Side-chain replacements in an antibody Fv modeled against a thioredoxin-like protein

The target, a thioredoxin-like fold domain-containing protein from an Oscillospiraceae bacterium: MKKLKVFILKNCPYCIRAIAYINELVKENSAYADIEVEYIDERKDSAIADKYDYFYVPSFYIEEKKVFEGAIDKDGVRKILDKFI

The starting Fv: VH: EVQLQESGPSLVKPSQTLSLTCSVTGDSVSNIDWSWIRKFPGNKLEYMGYILTSGLSRYHPSLKSRISITRDTSKNQYYLQLNSVTTEDTATYYCASFDLDVWGAGTTVTVSS VL: DIVLTQSPATLSVTPGDSVSLSCRASQSIYNYLHWYQQKSHESPRLLIKYASTLVSGIPSRFSGSGSGTDFTLSINSVETEDFGMYFCQQAAARPPTFGGGTKLEIK

Predicted complex (target, then binder):
């Protein structure tokens, strides 16, 4: 099963919005309901985060491959979730 | 009140390593996320990288092959190391908190033969 | 990443003039935009946070406006101490990034 990994920081406005967009989109479309989303906080989960090469948050990974990095809107999040269906 | 002070050389030769120290007072260096910022002669500011309270460091993609940001809790300091400098690295270097609410005074580094 | 474009690059004025400096973001940063002043040989000084909130101790002749992608710093009746560089900085995505700056200089 493919996971979506999302690297974040607490108090990052675009991170907070990205999480909200994922939750909204999963509610709006049952095709996304089975996507496993793992949130990795760079402060709390630093040992995991250290294995990945990014600079901006949020950063999105599918199968160890970065698919998006930085500020993202709801449509951008939808396009990422569409990769799972 | 947190205060920051940069220290290090003012002149570095091309191909050498630039090493700067930020001395932190008013809180432990391990309690706050820190950054290094530089201002080029043309007044452009660059957010070079950061070190989080966890010890994780992240670096601007243009620098990541030659930059290191570390800290030493026992000395209450954090550090910038920039390898293989060129004249394009001539800048004023600032230590600052991650969110830029506290800045050091800045230290000017010239890279010249 | 979010690109901030400041204009004009240089603004030459006489003390007493009123001026406006522009900062445009490549995508919406809502109100997460801060303005800094930097004089020669000094660290940046925060003037305005969250687009329009004047920082304590900053003269009331400074004001900020805008949201989304278009932001303005206004200085009503420029004083001689106001000459220097002005930067916008986004706080919506981490880490922060800066605009290219506007130089405010004496005519």
């Amino acid at each position: 099963m493919k996971k979506l990994k999302v690297f974040i920081l607490k108090n990052c406005p675009y991170c907070i919005r990205a999480i909200a967009y994922i939750n909204e989109l999963v509610k709006e479309n049952s095709a996304y309901a089975d996507i496993e989303v793992e949130y990795i906080d760079e402060r709390k989960d630093s040992a995991i985060a250290d294995k990945y090469d990014y600079f901006y948050v949020p950063s999105f990974y599918i199968e160890e491959k970065k698919v998006f990095e930085g500020a993202i809107d709801k449509d951008g999040v939808r396009k990422i979730l569409d990769k799972f269906i | 009140e947190v205060q920051l002070q940069e220290s290090g050389p003012s002149l570095v030769k091309p191909s050498q390593t630039l090493s700067l120290t930020c001395s932190v007072t008013g809180d432990s260096v391990s309690n706050i996320d820190w950054s290094w910022i530089r201002k080029f002669p043309g007044n452009k500011l660059e957010y070079m990288g950061y070190i989080l309270t966890s010890g994780l460091s992240r670096y601007h993609p243009s620098l990541k092959s030659r930059i290191s940001i570390t800290r030493d809790t026992s000395k209450n300091q954090y550090y910038l190391q920039l390898n293989s400098v060129t004249t394009e690295d001539t800048a004023t270097y600032y230590c600052a908190s991650f969110d830029l609410d506290v800045w050091g005074a800045g230290t000017t580094v010239t890279v010249s033969s | 990443d979010i690109v901030l474009t400041q204009s004009p690059a240089t603004l030459s004025v006489t003390p007493g003039d009123s001026v406006s400096l522009s900062c445009r973001a490549s995508q919406s940063i809502y109100n997460y935009l801060h303005w800094y002043q930097q004089k020669s040989h000094e660290s940046p000084r925060l003037l305005i946070k969250y687009a329009s909130t004047l920082v304590s101790g900053i003269p009331s002749r400074f004001s900020g406006s805008g949201s989304g992608t278009d932001f303005t710093l206004s200085i009503n009746s420029v004083e001689t101490e106001d000459f220097g560089m002005y930067f916008c900085q986004q706080a919506a995505a981490r880490p922060p990034t800066f605009g290219g700056g506007t130089k405010l200089e004496i005519k």

Binder residues are marked HC (heavy chain) or LC (light chain), and unmarked residues belong to the target. Numbering runs sequentially along each chain rather than following an antibody scheme. All structures here are computed, so every effect on binding is a prediction, not a measurement.

The site spans the helical residues Pro13, Tyr14 and Arg17, a charged loop bearing Glu42 and Arg43, and a largely aromatic stretch from Tyr52 to Tyr56. In the starting model, HC Asp33, Arg58 and Lys64 form salt bridges with Arg43, Glu42 and Asp53, respectively. LC CDR1 lies against the helical residues, while LC CDR3 reaches from Tyr14 to Phe55 and Tyr56. Each candidate is compared with its parent, the best design up to that point.

HC Leu56Asp is predicted to diminish binding. The parent's CDR2 leucine packs against Glu42 and Asp50, whereas the candidate has no reliable pose. Aspartate probably suffers both from the loss of nonpolar surface and from placing a negative charge beside these carboxylates.

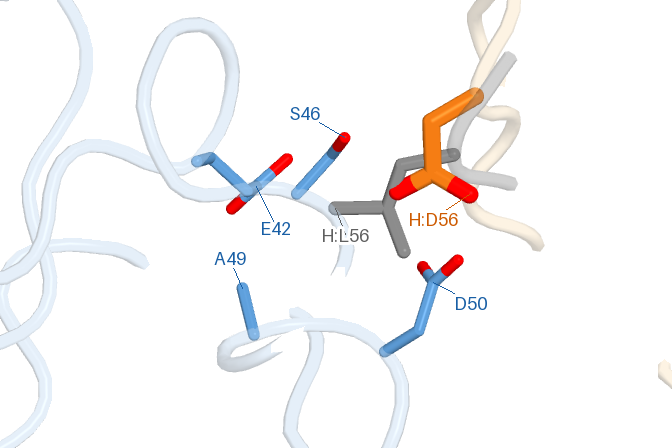
HC Leu56Asp with Glu42, Ser46, Ala49 and Asp50; close-ups show the old side chain in gray, the new one in orange and target residues in blue. Only one of the repeated predictions is pictured each time, with dashes for its possible hydrogen bonds; the text goes by what most predictions agree on, which may be fewer bonds.

With LC Pro95Ile, predicted affinity decreases. This CDR3 proline rests on Phe55 and Tyr56, and the model cannot place the complex confidently without it. Isoleucine is also nonpolar, which suggests that the compact ring or its restraint on the backbone is what matters.

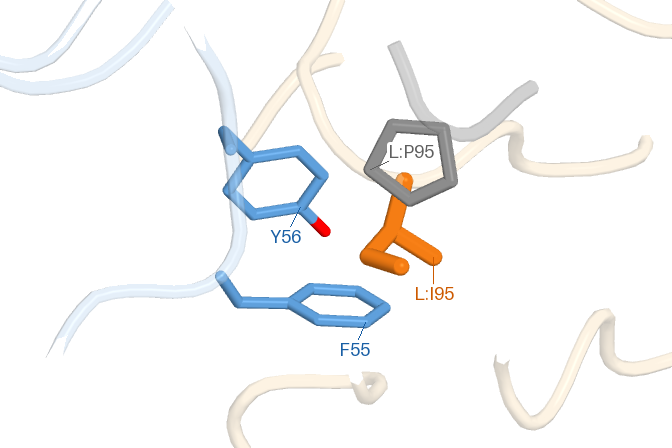
LC Pro95Ile laid onto the parent's pose, with Phe55 and Tyr56.

HC Tyr50Arg + LC Ala92Tyr + LC Pro95Phe is computed to be highly unfavorable. In the parent, HC Tyr50 hydrogen-bonds to Glu42 and packs on Phe55, LC Ala92 makes a backbone hydrogen bond with Tyr14, and LC Pro95 meets Phe55 and Tyr56. No dependable pose emerges, and the loss cannot be assigned to any one replacement.

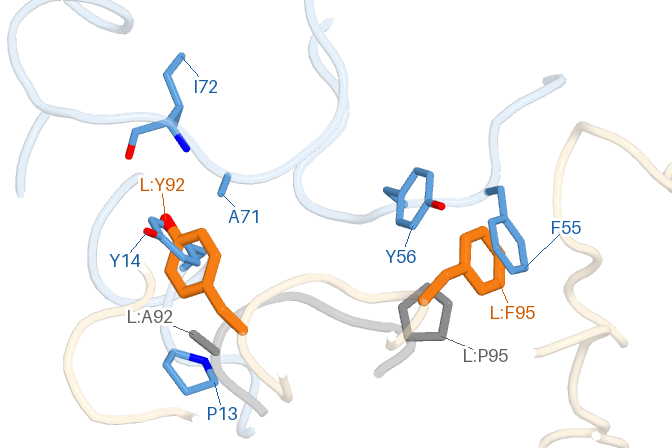
LC Ala92Tyr + LC Pro95Phe laid onto the parent's pose, with Pro13, Tyr14, Phe55, Tyr56 and Ala71.

HC Tyr59Leu is predicted to be neutral. Either side chain only grazes Phe55 from CDR2, so the aromatic ring seems to contribute little. Neighboring HC Arg58 gains packing on Phe55 without evident benefit, and the parent stands.

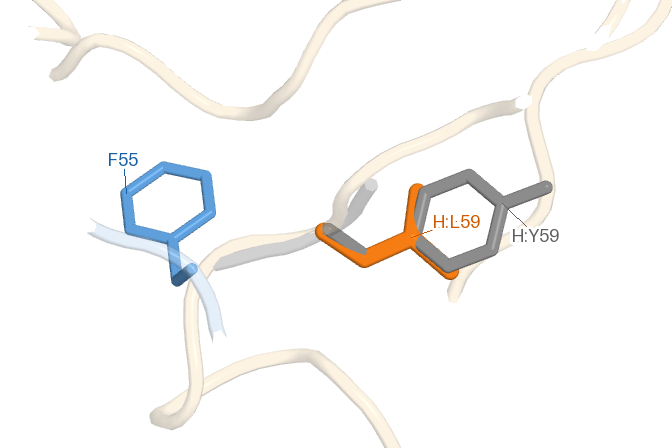
HC Tyr59Leu beside Phe55.

LC Tyr32Phe leaves predicted affinity essentially unchanged. Both rings pack on Pro13 from CDR1, implying that the hydroxyl is dispensable. Elsewhere, LC Arg94 loses its hydrogen bond to the Asn11 backbone at no apparent net cost. Tyrosine is retained.

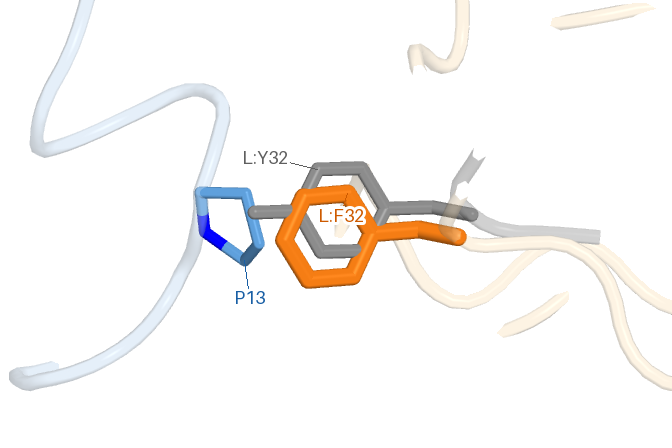
LC Tyr32Phe beside Pro13.

LC Ala93Leu is predicted to boost binding. Alanine at this CDR3 position touches only Tyr14, while leucine also reaches Tyr56 and Gly70, plausibly burying nonpolar surface that a methyl group leaves uncovered. LC Thr97 gains packing on Tyr56 as LC Asp1 loses it, LC Arg94 leaves Leu9, and the salt bridge between HC Arg58 and Glu42 lapses. This candidate becomes the parent.

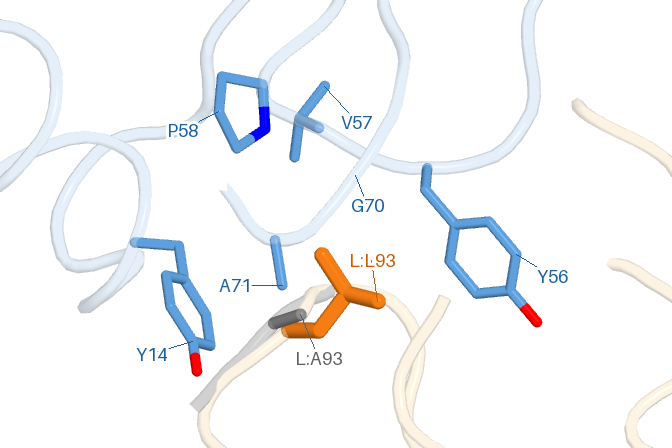
LC Ala93Leu with Tyr14, Tyr56, Gly70 and Ala71.

HC Leu56Asn is predicted to be deleterious. Leucine now covers Glu42, Ala49 and Asp50, but asparagine contacts only Asp50, to which it hydrogen-bonds. Although HC Arg58 regains its salt bridge, HC Tyr50 stops packing on Glu42, and HC Leu52 and Ser54 stop packing on Arg43. Since both aspartate and an uncharged amide fare worse here, nonpolar packing appears to be worth more than a polar contact.

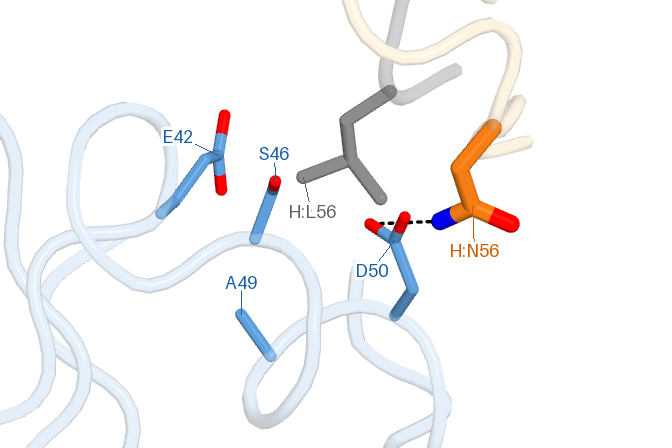
HC Leu56Asn with Glu42, Ser46, Ala49 and Asp50.

For HC Phe98Trp, predicted affinity decreases. Either aromatic residue packs on Leu9 from CDR3, so the contacts do not explain the result. The larger indole finds no additional partner.

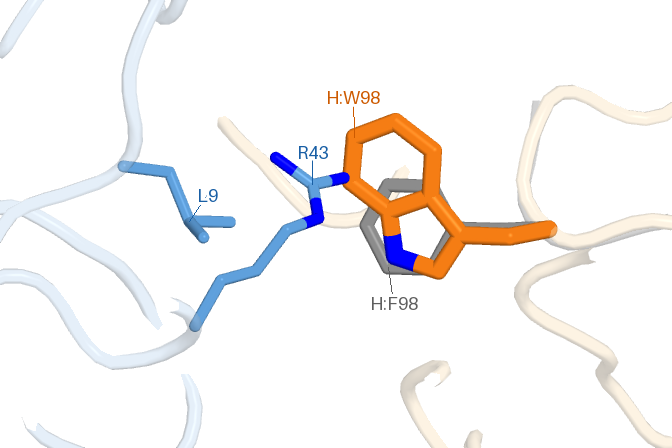
HC Phe98Trp with Leu9 and Arg43.

LC Tyr32His is computed to be neutral. Histidine packs on Pro13 just as tyrosine and phenylalanine do, suggesting that a flat ring suffices whatever its polarity. The parent is kept.

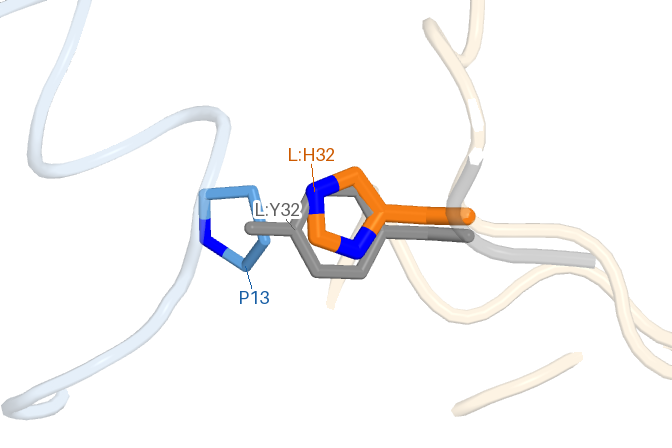
LC Tyr32His beside Pro13.

LC Pro95Leu is predicted to diminish binding sharply. Proline's packing on Phe55 and Tyr56 gives way to a complex of uncertain arrangement. Every candidate lacking this proline behaves similarly, consistent with a need for its small, rigid ring rather than for hydrophobic bulk.

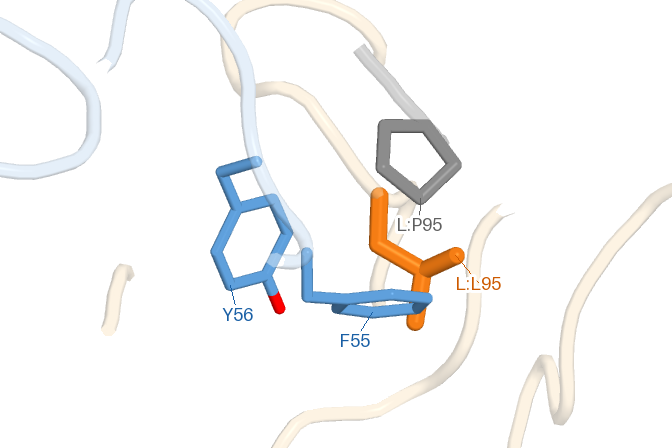
LC Pro95Leu laid onto the parent's pose, with Phe55 and Tyr56.

With HC Leu52Ser, predicted affinity increases. Leucine packs on Glu42 and Arg43, whereas serine makes no persistent contact. Around it, HC Ser54 trades packing on Arg43 for a hydrogen bond to Asp50, HC Tyr47 gains packing on Phe55, and HC Pro61 gains it on Tyr56, while HC Tyr50 loses its packing on Glu42 and Phe55. Removing nonpolar bulk beside charged residues may let CDR2 settle more comfortably. The replacement is carried forward.

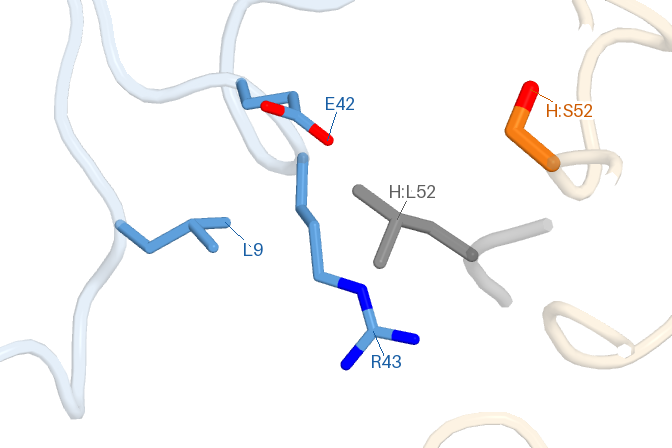
HC Leu52Ser with Leu9, Glu42 and Arg43.

LC Asn31Lys is computed to be unfavorable. Neither residue engages the target steadily from this CDR1 position, so direct contacts offer no explanation for the cost of introducing lysine.

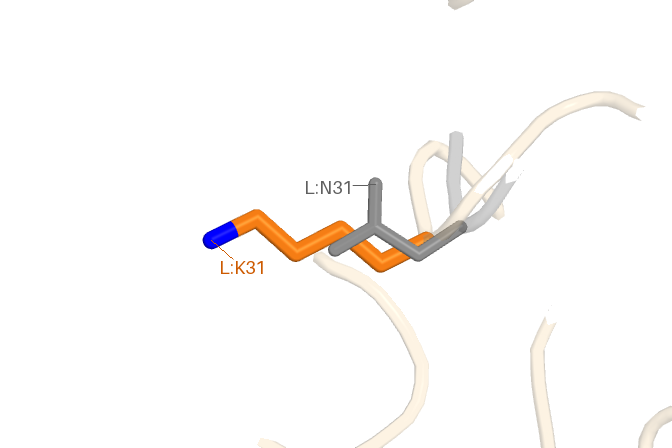
LC Asn31Lys, with no target residue close enough to be drawn.

LC Arg94Pro is predicted to be strongly deleterious. In the current parent, this CDR3 arginine forms a salt bridge with Glu42, packs on Phe55 and hydrogen-bonds to its backbone. The candidate cannot be positioned reliably. Proline lacks arginine's charge, reach and hydrogen-bond donors, and it may also distort the loop.

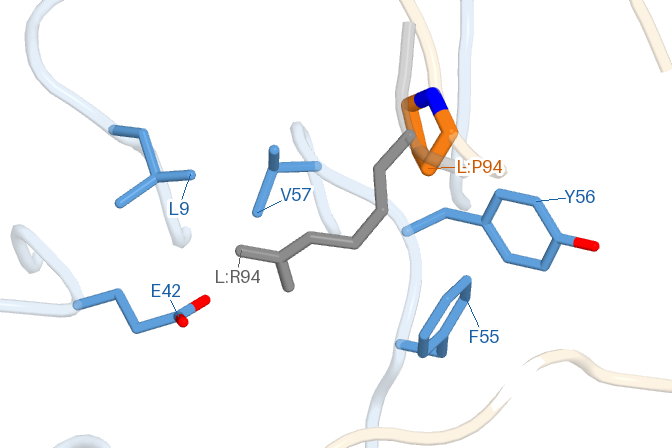
LC Arg94Pro laid onto the parent's pose, with Leu9, Glu42, Phe55, Tyr56 and Val57.

HC Val29Ser is predicted to be beneficial. Neither valine nor serine has a lasting contact with the target, so the interface does not account for the gain, though an indirect effect on CDR1 shape is possible. Serine passes into the new parent.

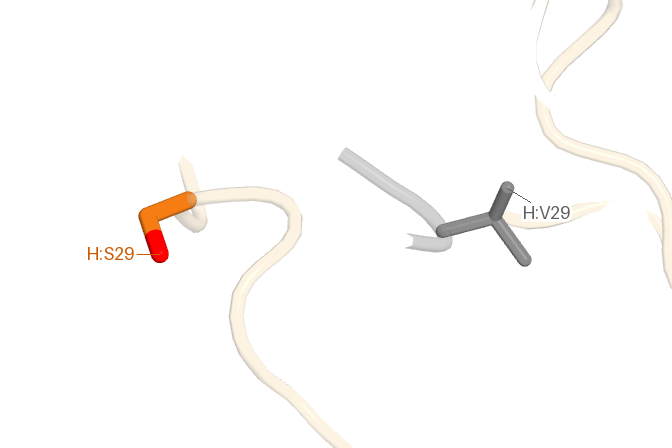
HC Val29Ser, with the old binder laid onto the new pose and no target residue near enough to draw.

For HC Asp33Gly + HC Arg58Gln + LC Leu93Trp, predicted affinity decreases steeply. In the parent, HC Asp33 pairs with Arg43, HC Arg58 hydrogen-bonds to the backbone of Ala49, Tyr52 and Tyr54, and LC Leu93 packs on Tyr14 and Ala71. The candidate yields no trustworthy pose. Lost charges or an oversized indole could be responsible, but their effects cannot be separated.

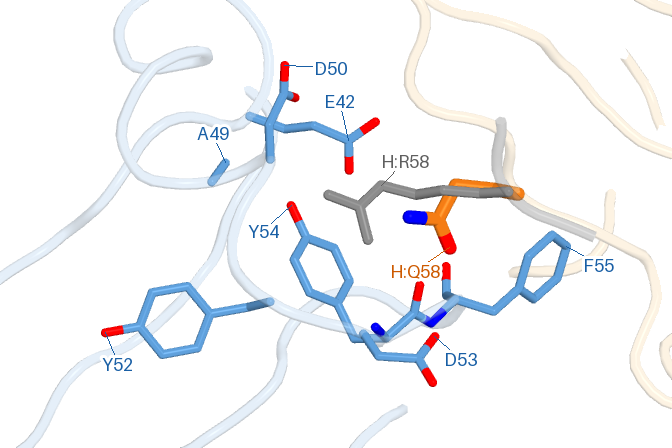
HC Arg58Gln laid onto the parent's pose, with Glu42, Ala49, Asp50 and Tyr52 through Phe55.

HC Arg58Tyr is computed to be very unfavorable, and the modeled complex is again poorly defined. Arginine packs on Tyr54 while its guanidinium donates hydrogen bonds to the backbone of Ala49, Tyr52 and Tyr54. Neither tyrosine nor glutamine is likely to reproduce that network, and this single replacement points to the arginine's own importance.

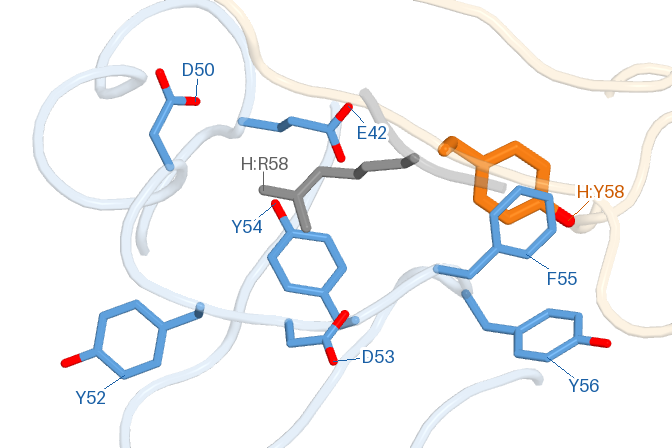
HC Arg58Tyr laid onto the parent's pose, with Glu42, Asp50 and Tyr52 through Tyr56.

HC Ile32Leu + HC Ser57Thr + LC Thr53Glu is predicted to boost binding. These positions, in HC CDR1, HC CDR2 and LC CDR2, have no stable target contact before or after. Elsewhere, HC Ser54 moves its hydrogen bond from Asp50 to Ser46, and HC Leu56 gains packing on Glu42 and Ser46, while HC His60 stops packing on Phe55 and LC Ala92 on Tyr14. The benefit may come from a reseating of HC CDR2, but no single replacement can be credited. All three are kept.

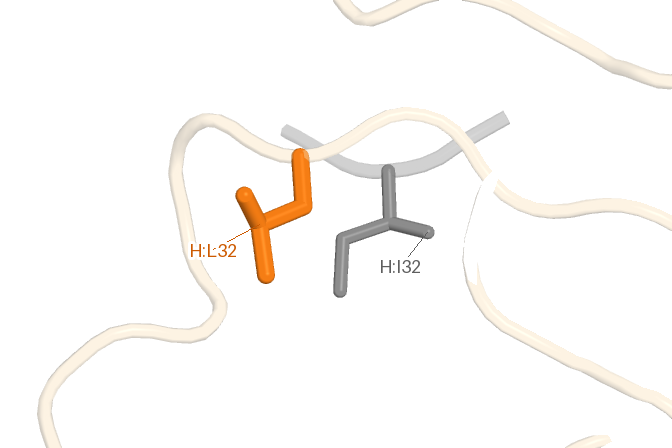
HC Ile32Leu, with no target residue close enough to be drawn.

The best design overall therefore carries HC Val29Ser + HC Ile32Leu + HC Leu52Ser + HC Ser57Thr + LC Thr53Glu + LC Ala93Leu. Its interface is modeled with confidence, and it is predicted to bind far better than the starting Fv.

Its sequences are: VH: EVQLQESGPSLVKPSQTLSLTCSVTGDSSSNLDWSWIRKFPGNKLEYMGYISTSGLTRYHPSLKSRISITRDTSKNQYYLQLNSVTTEDTATYYCASFDLDVWGAGTTVTVSS VL: DIVLTQSPATLSVTPGDSVSLSCRASQSIYNYLHWYQQKSHESPRLLIKYASELVSGIPSRFSGSGSGTDFTLSINSVETEDFGMYFCQQAALRPPTFGGGTKLEIK

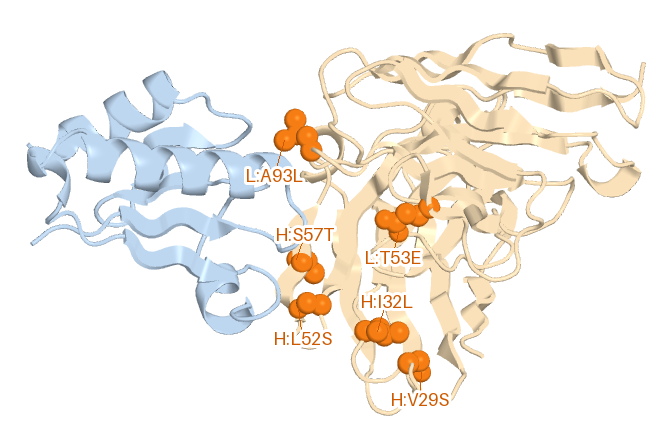
The final complex, with the target in pale blue, the binder in pale orange and side chains that differ from the start as orange spheres.

Against this target, the predictions favor arginine at HC 58 and LC 94. In the final model, both pair with Glu42 and hydrogen-bond to exposed backbone, the former at Ala49, Tyr52 and Tyr54 and the latter at Phe55. Salt bridges from HC Asp33 to Arg43 and from HC Lys64 to Asp53 also persist, as does the hydrogen bond from HC Tyr50 to Glu42, although none is tested in isolation.

Around these polar contacts, the models prefer closely fitted nonpolar groups: proline at LC 95 against Phe55, leucine at LC 93 against Tyr14, leucine at HC 56 across Glu42, Ser46, Ala49 and Asp50, and phenylalanine at HC 98 against Leu9. Pro13 accepts any of the rings tried at LC 32, and HC 52 is better served by a small serine than by leucine. The predictions argue against polar residues at HC 56, larger side chains at LC 95 and HC 98, lysine at LC 31 and removal of either key arginine. They also favor exploring positions just outside the interface, where replacements can raise computed affinity without touching the target.